Side-chain swaps in a nanobody against a bacterial 3-keto-disaccharide hydrolase domain-containing protein

The target is a bacterial 3-keto-disaccharide hydrolase domain-containing protein, shown as: MRYSKFALLFTCITGIHLATAYADEPPKGFSALFNGKDLTGWNARPNGWTVEDGVLTRKPRSGYIWTKEAYGDFILELEVKMSKRCNSGVFFRTDPRNAVQGGFEIQVFDSAGKKKPGKHDNGALYDAQAPSSNPTKPAGEWNKFRITCKGPMVTVAVNGKEIVKANLDHWTTGNRNPDGSRNKFKTPLKDLPRTGHIGLQDHGQDVWYRNIYIKRLD

The starting nanobody, numbered sequentially along the chain: EVQLVESGGGTVQPGGSLRLSCEVSGTDFSKVNAGWDRQAPGKQRELVATITSGGKTNYADSVKGRFAISRDKDKNTVYLEMNNLKPEDTAVYYCDVIQRFNGGKRFDQSWGQGTQVTVSS

Predicted complex (target, then binder):
């Protein structure tokens, strides 16, 4: 009698806690950058990005969303689902008030089926280094990203395949990639900050993010 | 709680002028960086102007030479003086402030509710 009354109340609290805790299960050594419930830990404009059933998504004209904390060396894991013709991006080591010139972007783009991906295709180090292959899944399917930054080294894996490996110290001249092609960066990439914020781009198309986990390496 | 209240919007003819105000409370105004962004109907939000706690300013190319951002420490207020207004300046204008912590490794950003500026012939 006494046991059943307290067990019911305790079970309800435990059940709610278990549901939210299990939805929020980082890999070993990782923490949740996105808690699956709200925008705690993020700066977002009012009426911008929303959370529904553990999925982070934008409303029209939400603007970018940025972590409150800065990160230098890390492993970032996330999942992204793209609408058809989607354009978004994952910024890192970035100044939120100077995203174009003051940080780095891993491109999120509906590149599925493209045989020779370029510097603006899914998983590229945007405008700096093209992916070596295109493991992008079709629009409406989840793609898994793993972005590793350690000193000057940036690697990107999409769906378990490493497609970018870049040594930022090889970008020694403004507006130039090591292969001689041009880029948008007035500052050589070796001279950009090695610490900054993580951000998700609103470019006007529907995009969904989930399971965003980070491990600091520094 | 940080609060921002914008005022000074309205309707003007092309070539006209307006002064927007943003009164900031709930924080140490001397330590915040501030800015204005805007959102026109059917367009993305864009940064218009920023001012650091030390008074350094930056402007979007579309408004440089026409708009001036300033701050008044005694009134905890950020201003945007808008001159030679054009129809393309029609938007809701939002004030924001940034608080920095932990040696600048963390920042919090707060926005106001916005004030409408309409430039119509």
């Amino acid at each position: 009698m006494r046991y059943s009354k307290f067990a019911l109340l305790f079970t309800c609290i435990t059940g709610i806690h278990l549901a939210t805790a299990y939805a929020d299960e980082p890999p070993k050594g990782f923490s949740a950058l996105f808690n699956g419930k709200d925008l705690t830990g993020w700066n977002a404009r009012p009426n911008g990005w929303t959370v529904e059933d553990g999925v982070l998504t934008r409303k029209p004209r939400s603007g970018y969303i940025w972590t409150k904390e800065a990160y230098g060396d890390f492993i970032l894991e996330l999942e992204v689902k793209m609408s058809k013709r989607c354009n978004s991006g994952v910024f890192f080591r970035t100044d939120p008030r100077n995203a174009v010139q003051g940080g780095f972007e891993i491109q999120v783009f509906d590149s599925a089926g493209k045989k020779k991906p370029g510097k603006h295709d899914n998983g590229a180090l945007y405008d700096a280094q093209a992916p070596s292959s295109n493991p992008t899944k079709p629009a409406g399917e989840w793609n898994k990203f793993r972005i590793t930054c350690k000193g000057p080294m940036v690697t990107v894996a999409v769906n378990g395949k490493e497609i970018v490996k870049a040594n930022l110290d090889h970008w020694t001249t403004g507006n130039r990639n090591p292969d001689g092609s041009r880029n948008k960066f007035k500052t050589p990439l070796k001279d950009l900050p090695r610490t900054g914020h993580i951000g998700l781009q609103d470019h006007g198309q529907d995009v969904w993010y989930r399971n965003i986990y980070i491990k600091r390496l520094d | 709680e940080v609060q921002l209240v914008e005022s000074g919007g309205g309707t003007v003819q092309p070539g006209g002028s307006l002064r927007l105000s943003c009164e900031v409370s709930g924080t140490d105004f001397s330590k915040v960086n501030a800015g204005w962004d805007r959102q026109a109907p059917g367009k993305q939000r864009e940064l218009v102007a920023t001012i650091t706690s030390g008074g350094k300013t930056n402007y979007a190319d579309s408004v440089k030479g026409r708009f001036a951002i300033s701050r008044d420490k005694d009134k905890n207020t950020v201003y945007l003086e808008m001159n030679n207004l054009k129809p393309e300046d029609t938007a809701v204008y939002y004030c924001d402030v940034i608080q920095r912590f932990n040696g600048g490794k963390r920042f919090d950003q707060s926005w106001g509710q916005g004030t409408q500026v309409t430039v119509s012939s």

Every structure and every effect on binding described here is predicted by computation, not measured.

The first design carries G35D + R106E + D108L, and computed binding goes down sharply. No reliable pose emerges. In the starting CDR3, D108 forms a salt bridge with the target's K68, while R106 lies against K68 and E69. Leucine cannot keep that bridge, and aspartate adds bulk where CDR1's G35 grazes the target's R97. Either could be responsible, as could the reversed charge at 106.

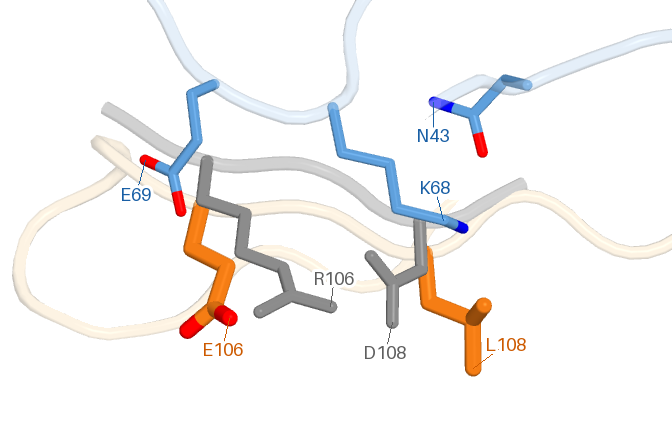
R106E and D108L on the earlier pose near target N43, K68 and E69, with old side chains gray, new ones orange and target residues blue. Throughout, dashed lines are the polar contacts of just the one model drawn; only those that persist from model to model count as bonds in the text.

With A34V + R106K + Q109T, computed binding goes far down. The binder's A34 hydrogen-bonds through its backbone to target R97, and Q109 rests on target N43 and bonds to its backbone. Branched valine may crowd the first site, and threonine may be too short for the second, but the variant cannot be placed firmly enough to tell.

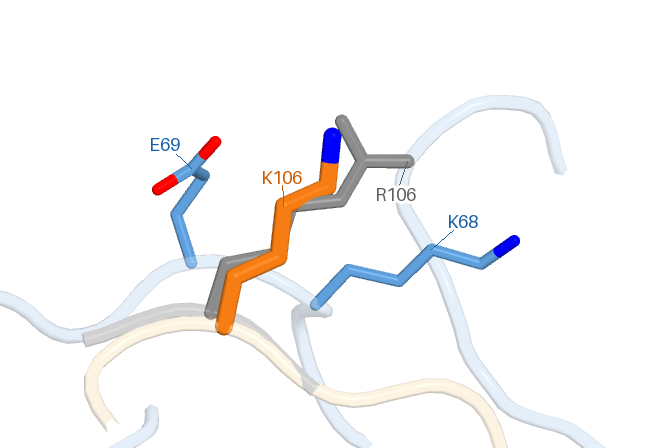
R106K beside target K68 and E69.

I98Q + R106K + D108T also sends computed binding steeply down. The binding position becomes uncertain. Lysine preserves the charge at 106, but threonine gives up the acid paired with target K68, and glutamine puts a polar group where CDR3's I98 presses against target R97.

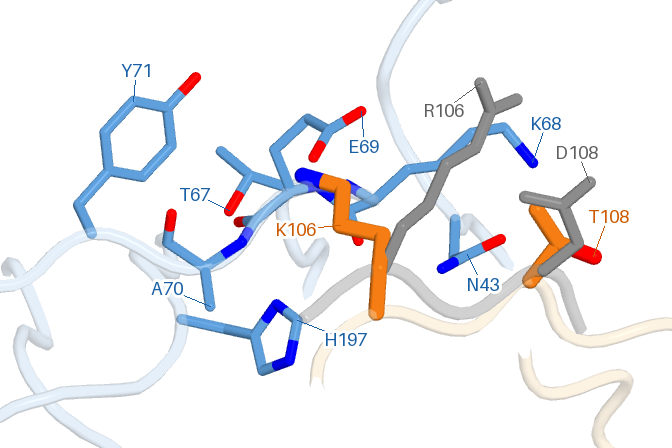
R106K and D108T overlaid on the earlier pose near target K68 and E69.

For N33E + S53P + K105L, computed binding goes up, and this design becomes the running best. Leucine keeps the backbone hydrogen bond between binder position 105 and target A70 and adds packing against that alanine, a natural partner for a nonpolar side chain. In CDR1, E33 brushes target R97, whereas N33 had no steady contact. Position 53 in CDR2 stays clear of the target. No swap can be credited alone.

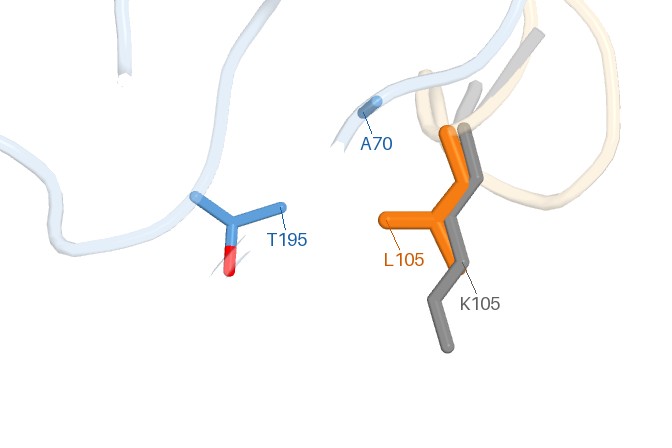
K105L with target A70 and T195.

Computed binding goes down heavily with I98V + F107P. The model finds no convincing complex. The binder's F107 nestles among target N43, W66, P96 and H197, with hydrogen bonds to the backbones of N43 and K68. Proline has neither an aromatic ring nor a backbone NH, so it plausibly disrupts both kinds of contact. Valine also shortens the side chain lying on target R97.

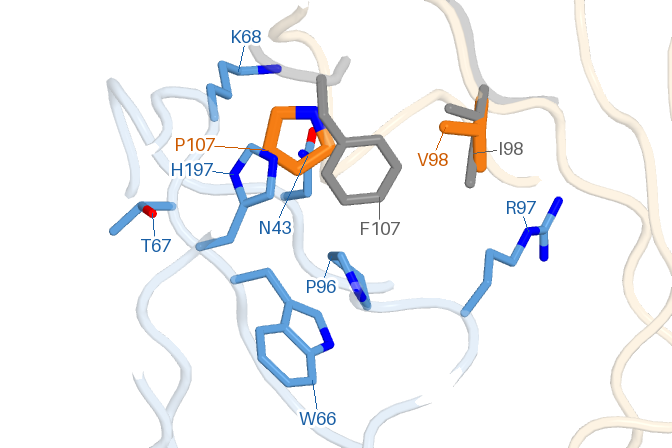
F107P and I98V on the earlier pose, with target N43, W66, P96, R97 and H197.

A34G + Q99V takes computed binding up and gives a new running best, which retains the three earlier swaps. By this stage the binder's A34 only grazes target R97. G34 restores the backbone hydrogen bond, and E33 gains one too, although L105 no longer packs against target A70. Glycine's flexibility may let CDR1 settle around the arginine. Position 99 makes no steady contact before or after, but an indirect contribution remains possible.

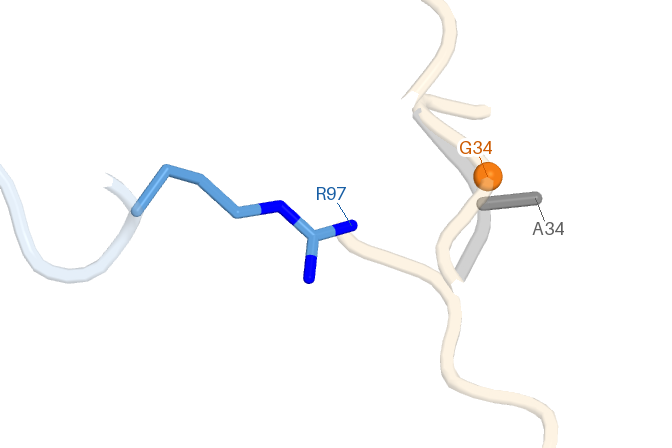
A34G next to target R97.

Under G35K + D96S, computed binding goes a long way down. Serine cannot reproduce the salt bridge from CDR3's D96 to target R97, and lysine brings bulk and positive charge to a position bordering that same arginine. Both are plausible causes, though there is no dependable structure to check.

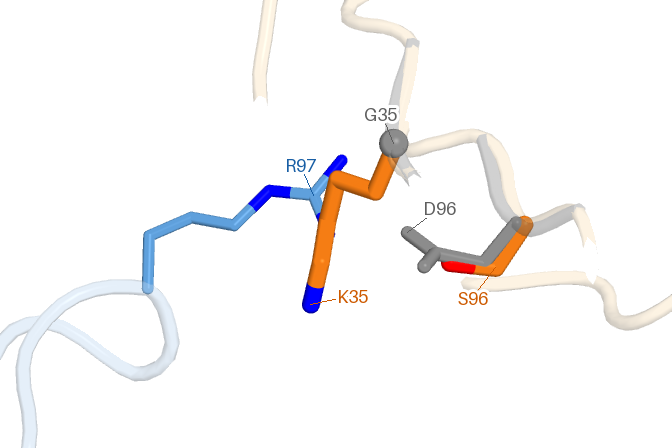
G35K and D96S superimposed on the earlier pose beside target R97.

The pair G34A + T50Q brings computed binding down. Alanine loses the backbone bond to target R97, and in CDR2 the longer Q50 only skims the arginine on which T50 rested. A new backbone hydrogen bond from binder G42 to target R61 does not make up the difference. The result fits a preference for glycine at 34, without isolating it.

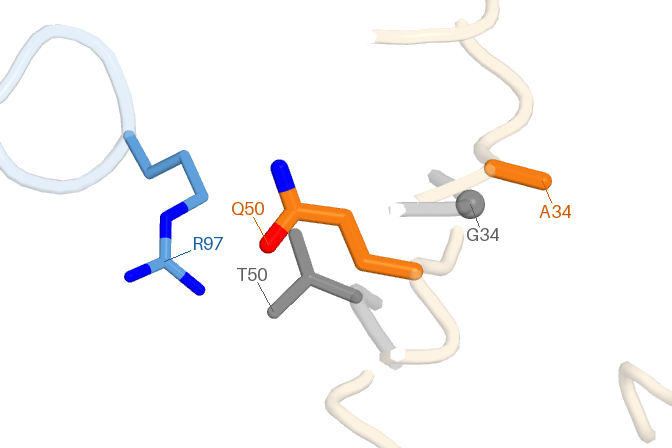
T50Q and G34A around target R97.

D96E + I98E + F107E drives computed binding far down. The pose is left unresolved. Extra acid near target R97 might seem attractive, but E96 lengthens an existing salt-bridge partner and E98 replaces a nonpolar contact. E107 puts a charge where an aromatic ring lay against target W66 and P96. Shape and packing probably matter here as well as charge.

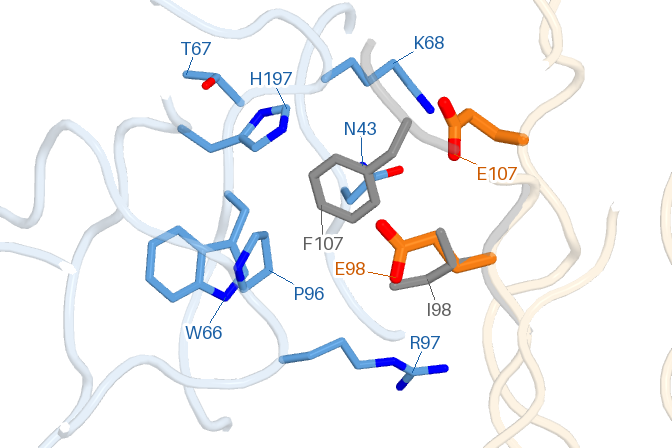
F107E and I98E on the earlier pose, with target W66, P96, R97 and H197.

With G34R + R106P, computed binding again goes sharply down. No trustworthy arrangement is predicted. Arginine at 34 brings a large, positive side chain toward target R97. Proline removes the long side chain lying along target K68 and E69, and may distort the CDR3 backbone between L105 and F107, both of which hydrogen-bond to the target.

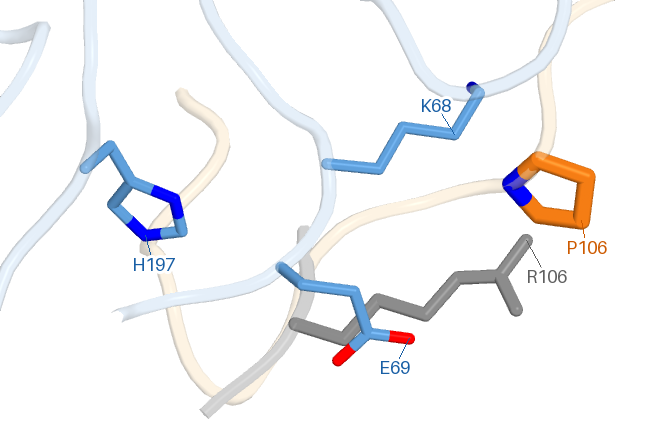
R106P set on the earlier pose near target K68, E69 and H197.

Computed binding goes down with D96T + R106G. A pose survives, but T96 has only a glancing contact with target R97 in place of the salt bridge, and G106 hardly reaches target K68, E69 and H197. The binder's F101 now packs against K68 and E69. Elsewhere, two links of the running best disappear: framework Q44's hydrogen bond to the backbone of target H203, and CDR3 R100's salt bridge to target D95.

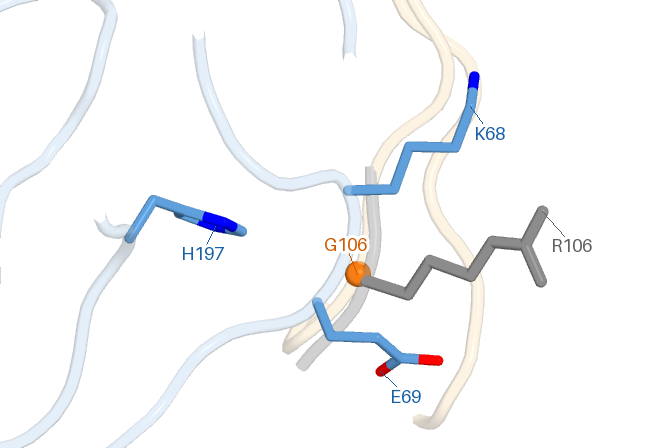
R106G with target K68, E69 and H197.

I98T + R106Y moves computed binding down as well. Tyrosine still covers target K68 and E69, without arginine's like charge next to K68, and T98 exchanges packing on target R97 for a hydrogen bond. The binder's E33 gains a salt bridge to R97 and L105 packs on target A70 again, while G34 loses its backbone bond. With these apparent gains, the contacts do not readily explain the decline.

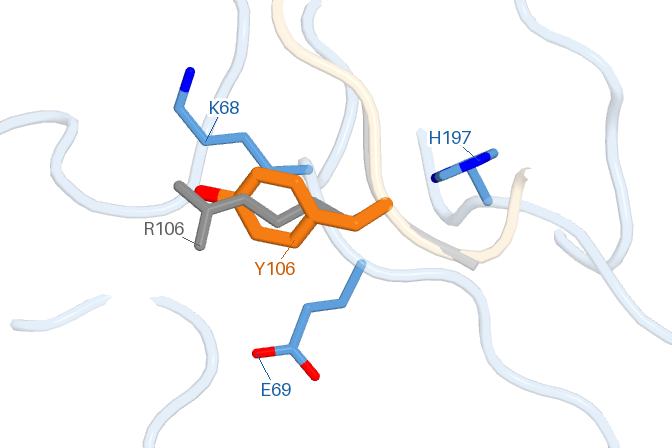
R106Y against target K68, E69 and H197.

The modest-looking G35A + R100K sends computed binding far down. The complex cannot be modelled with confidence. Lysine keeps the charge at 100 but may miss the geometry of arginine's salt bridge to target D95. Alanine adds just a methyl group at 35, yet aspartate and lysine there also accompanied steep falls, suggesting that this position needs glycine's small size or backbone freedom.

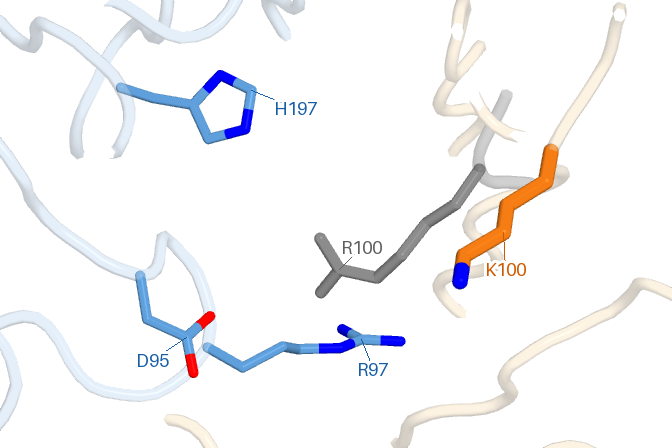
R100K on the earlier pose near target D95, R97 and H197.

For I98V + G104N, computed binding goes down by a wide margin. Again the placement is unclear. Valine may weaken the packing on target R97. The binder's G104 makes only light contact with target H197, so any cost of asparagine may lie in the shape of CDR3.

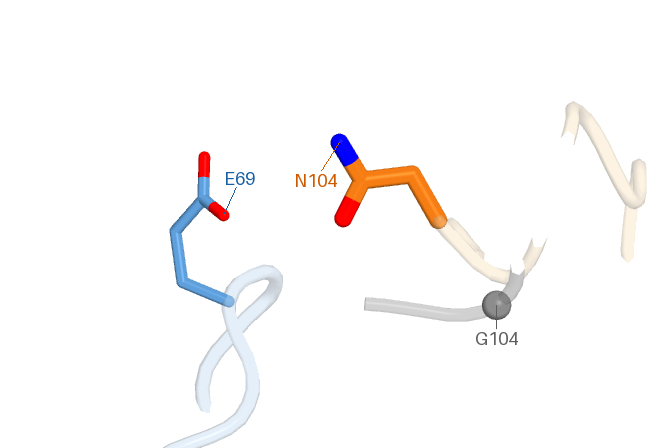
G104N overlaid on the earlier pose near target E69.

G34Q + R106D + Q109N takes computed binding steeply down. No firm pose is found. Aspartate at 106 could complement target K68, but it is short and shares the charge of target E69. Asparagine may fall short of target N43, and glutamine, like valine and arginine, may be too large for position 34.

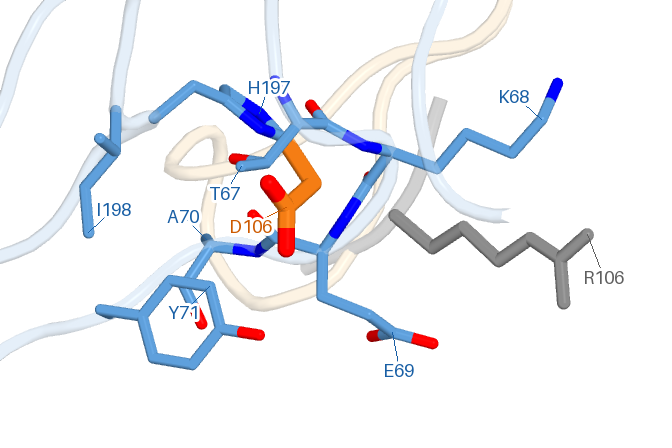
R106D on the earlier pose, with target K68, E69 and H197.

The best design overall carries N33E + A34G + S53P + Q99V + K105L. Its computed binding is far above that of the start, and its interface is predicted with moderate confidence.

Its sequence: EVQLVESGGGTVQPGGSLRLSCEVSGTDFSKVEGGWDRQAPGKQRELVATITPGGKTNYADSVKGRFAISRDKDKNTVYLEMNNLKPEDTAVYYCDVIVRFNGGLRFDQSWGQGTQVTVSS

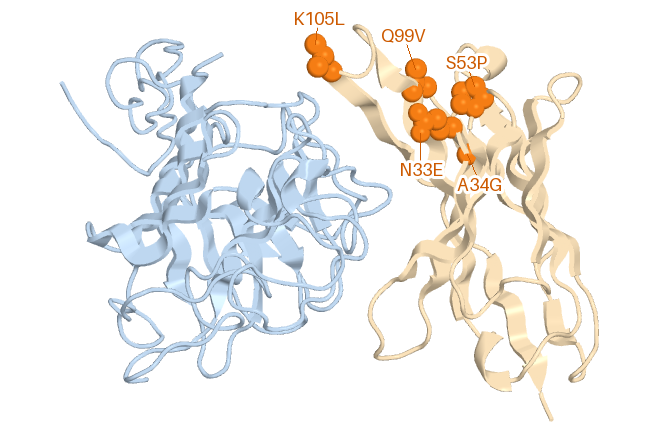
The final complex, with the target pale blue, the binder pale orange and side chains that differ from the start as orange spheres.

The predictions favor a binder that surrounds target R97, with backbone hydrogen bonds from E33 and G34, packing from T50 and I98, and a salt bridge from D96. Along CDR3, they favor an aromatic F107 against target W66, P96 and H197, a long polar Q109 at target N43, an acidic D108 for target K68, and R100 for target D95. L105 holds a backbone bond to target A70, and R106 is best retained despite its like-charged neighbor. The framework also contributes, although it was never varied: D37 pairs with target R45, W111 covers target N43 through P46, and Q39 and Q44 meet target R61.

The predictions disfavor bulk at binder positions 34 and 35, proline at 106 or 107, and loss of the acids at 96 and 108. Because every design combines swaps, these preferences are inferred from patterns across designs and are not established for any single residue.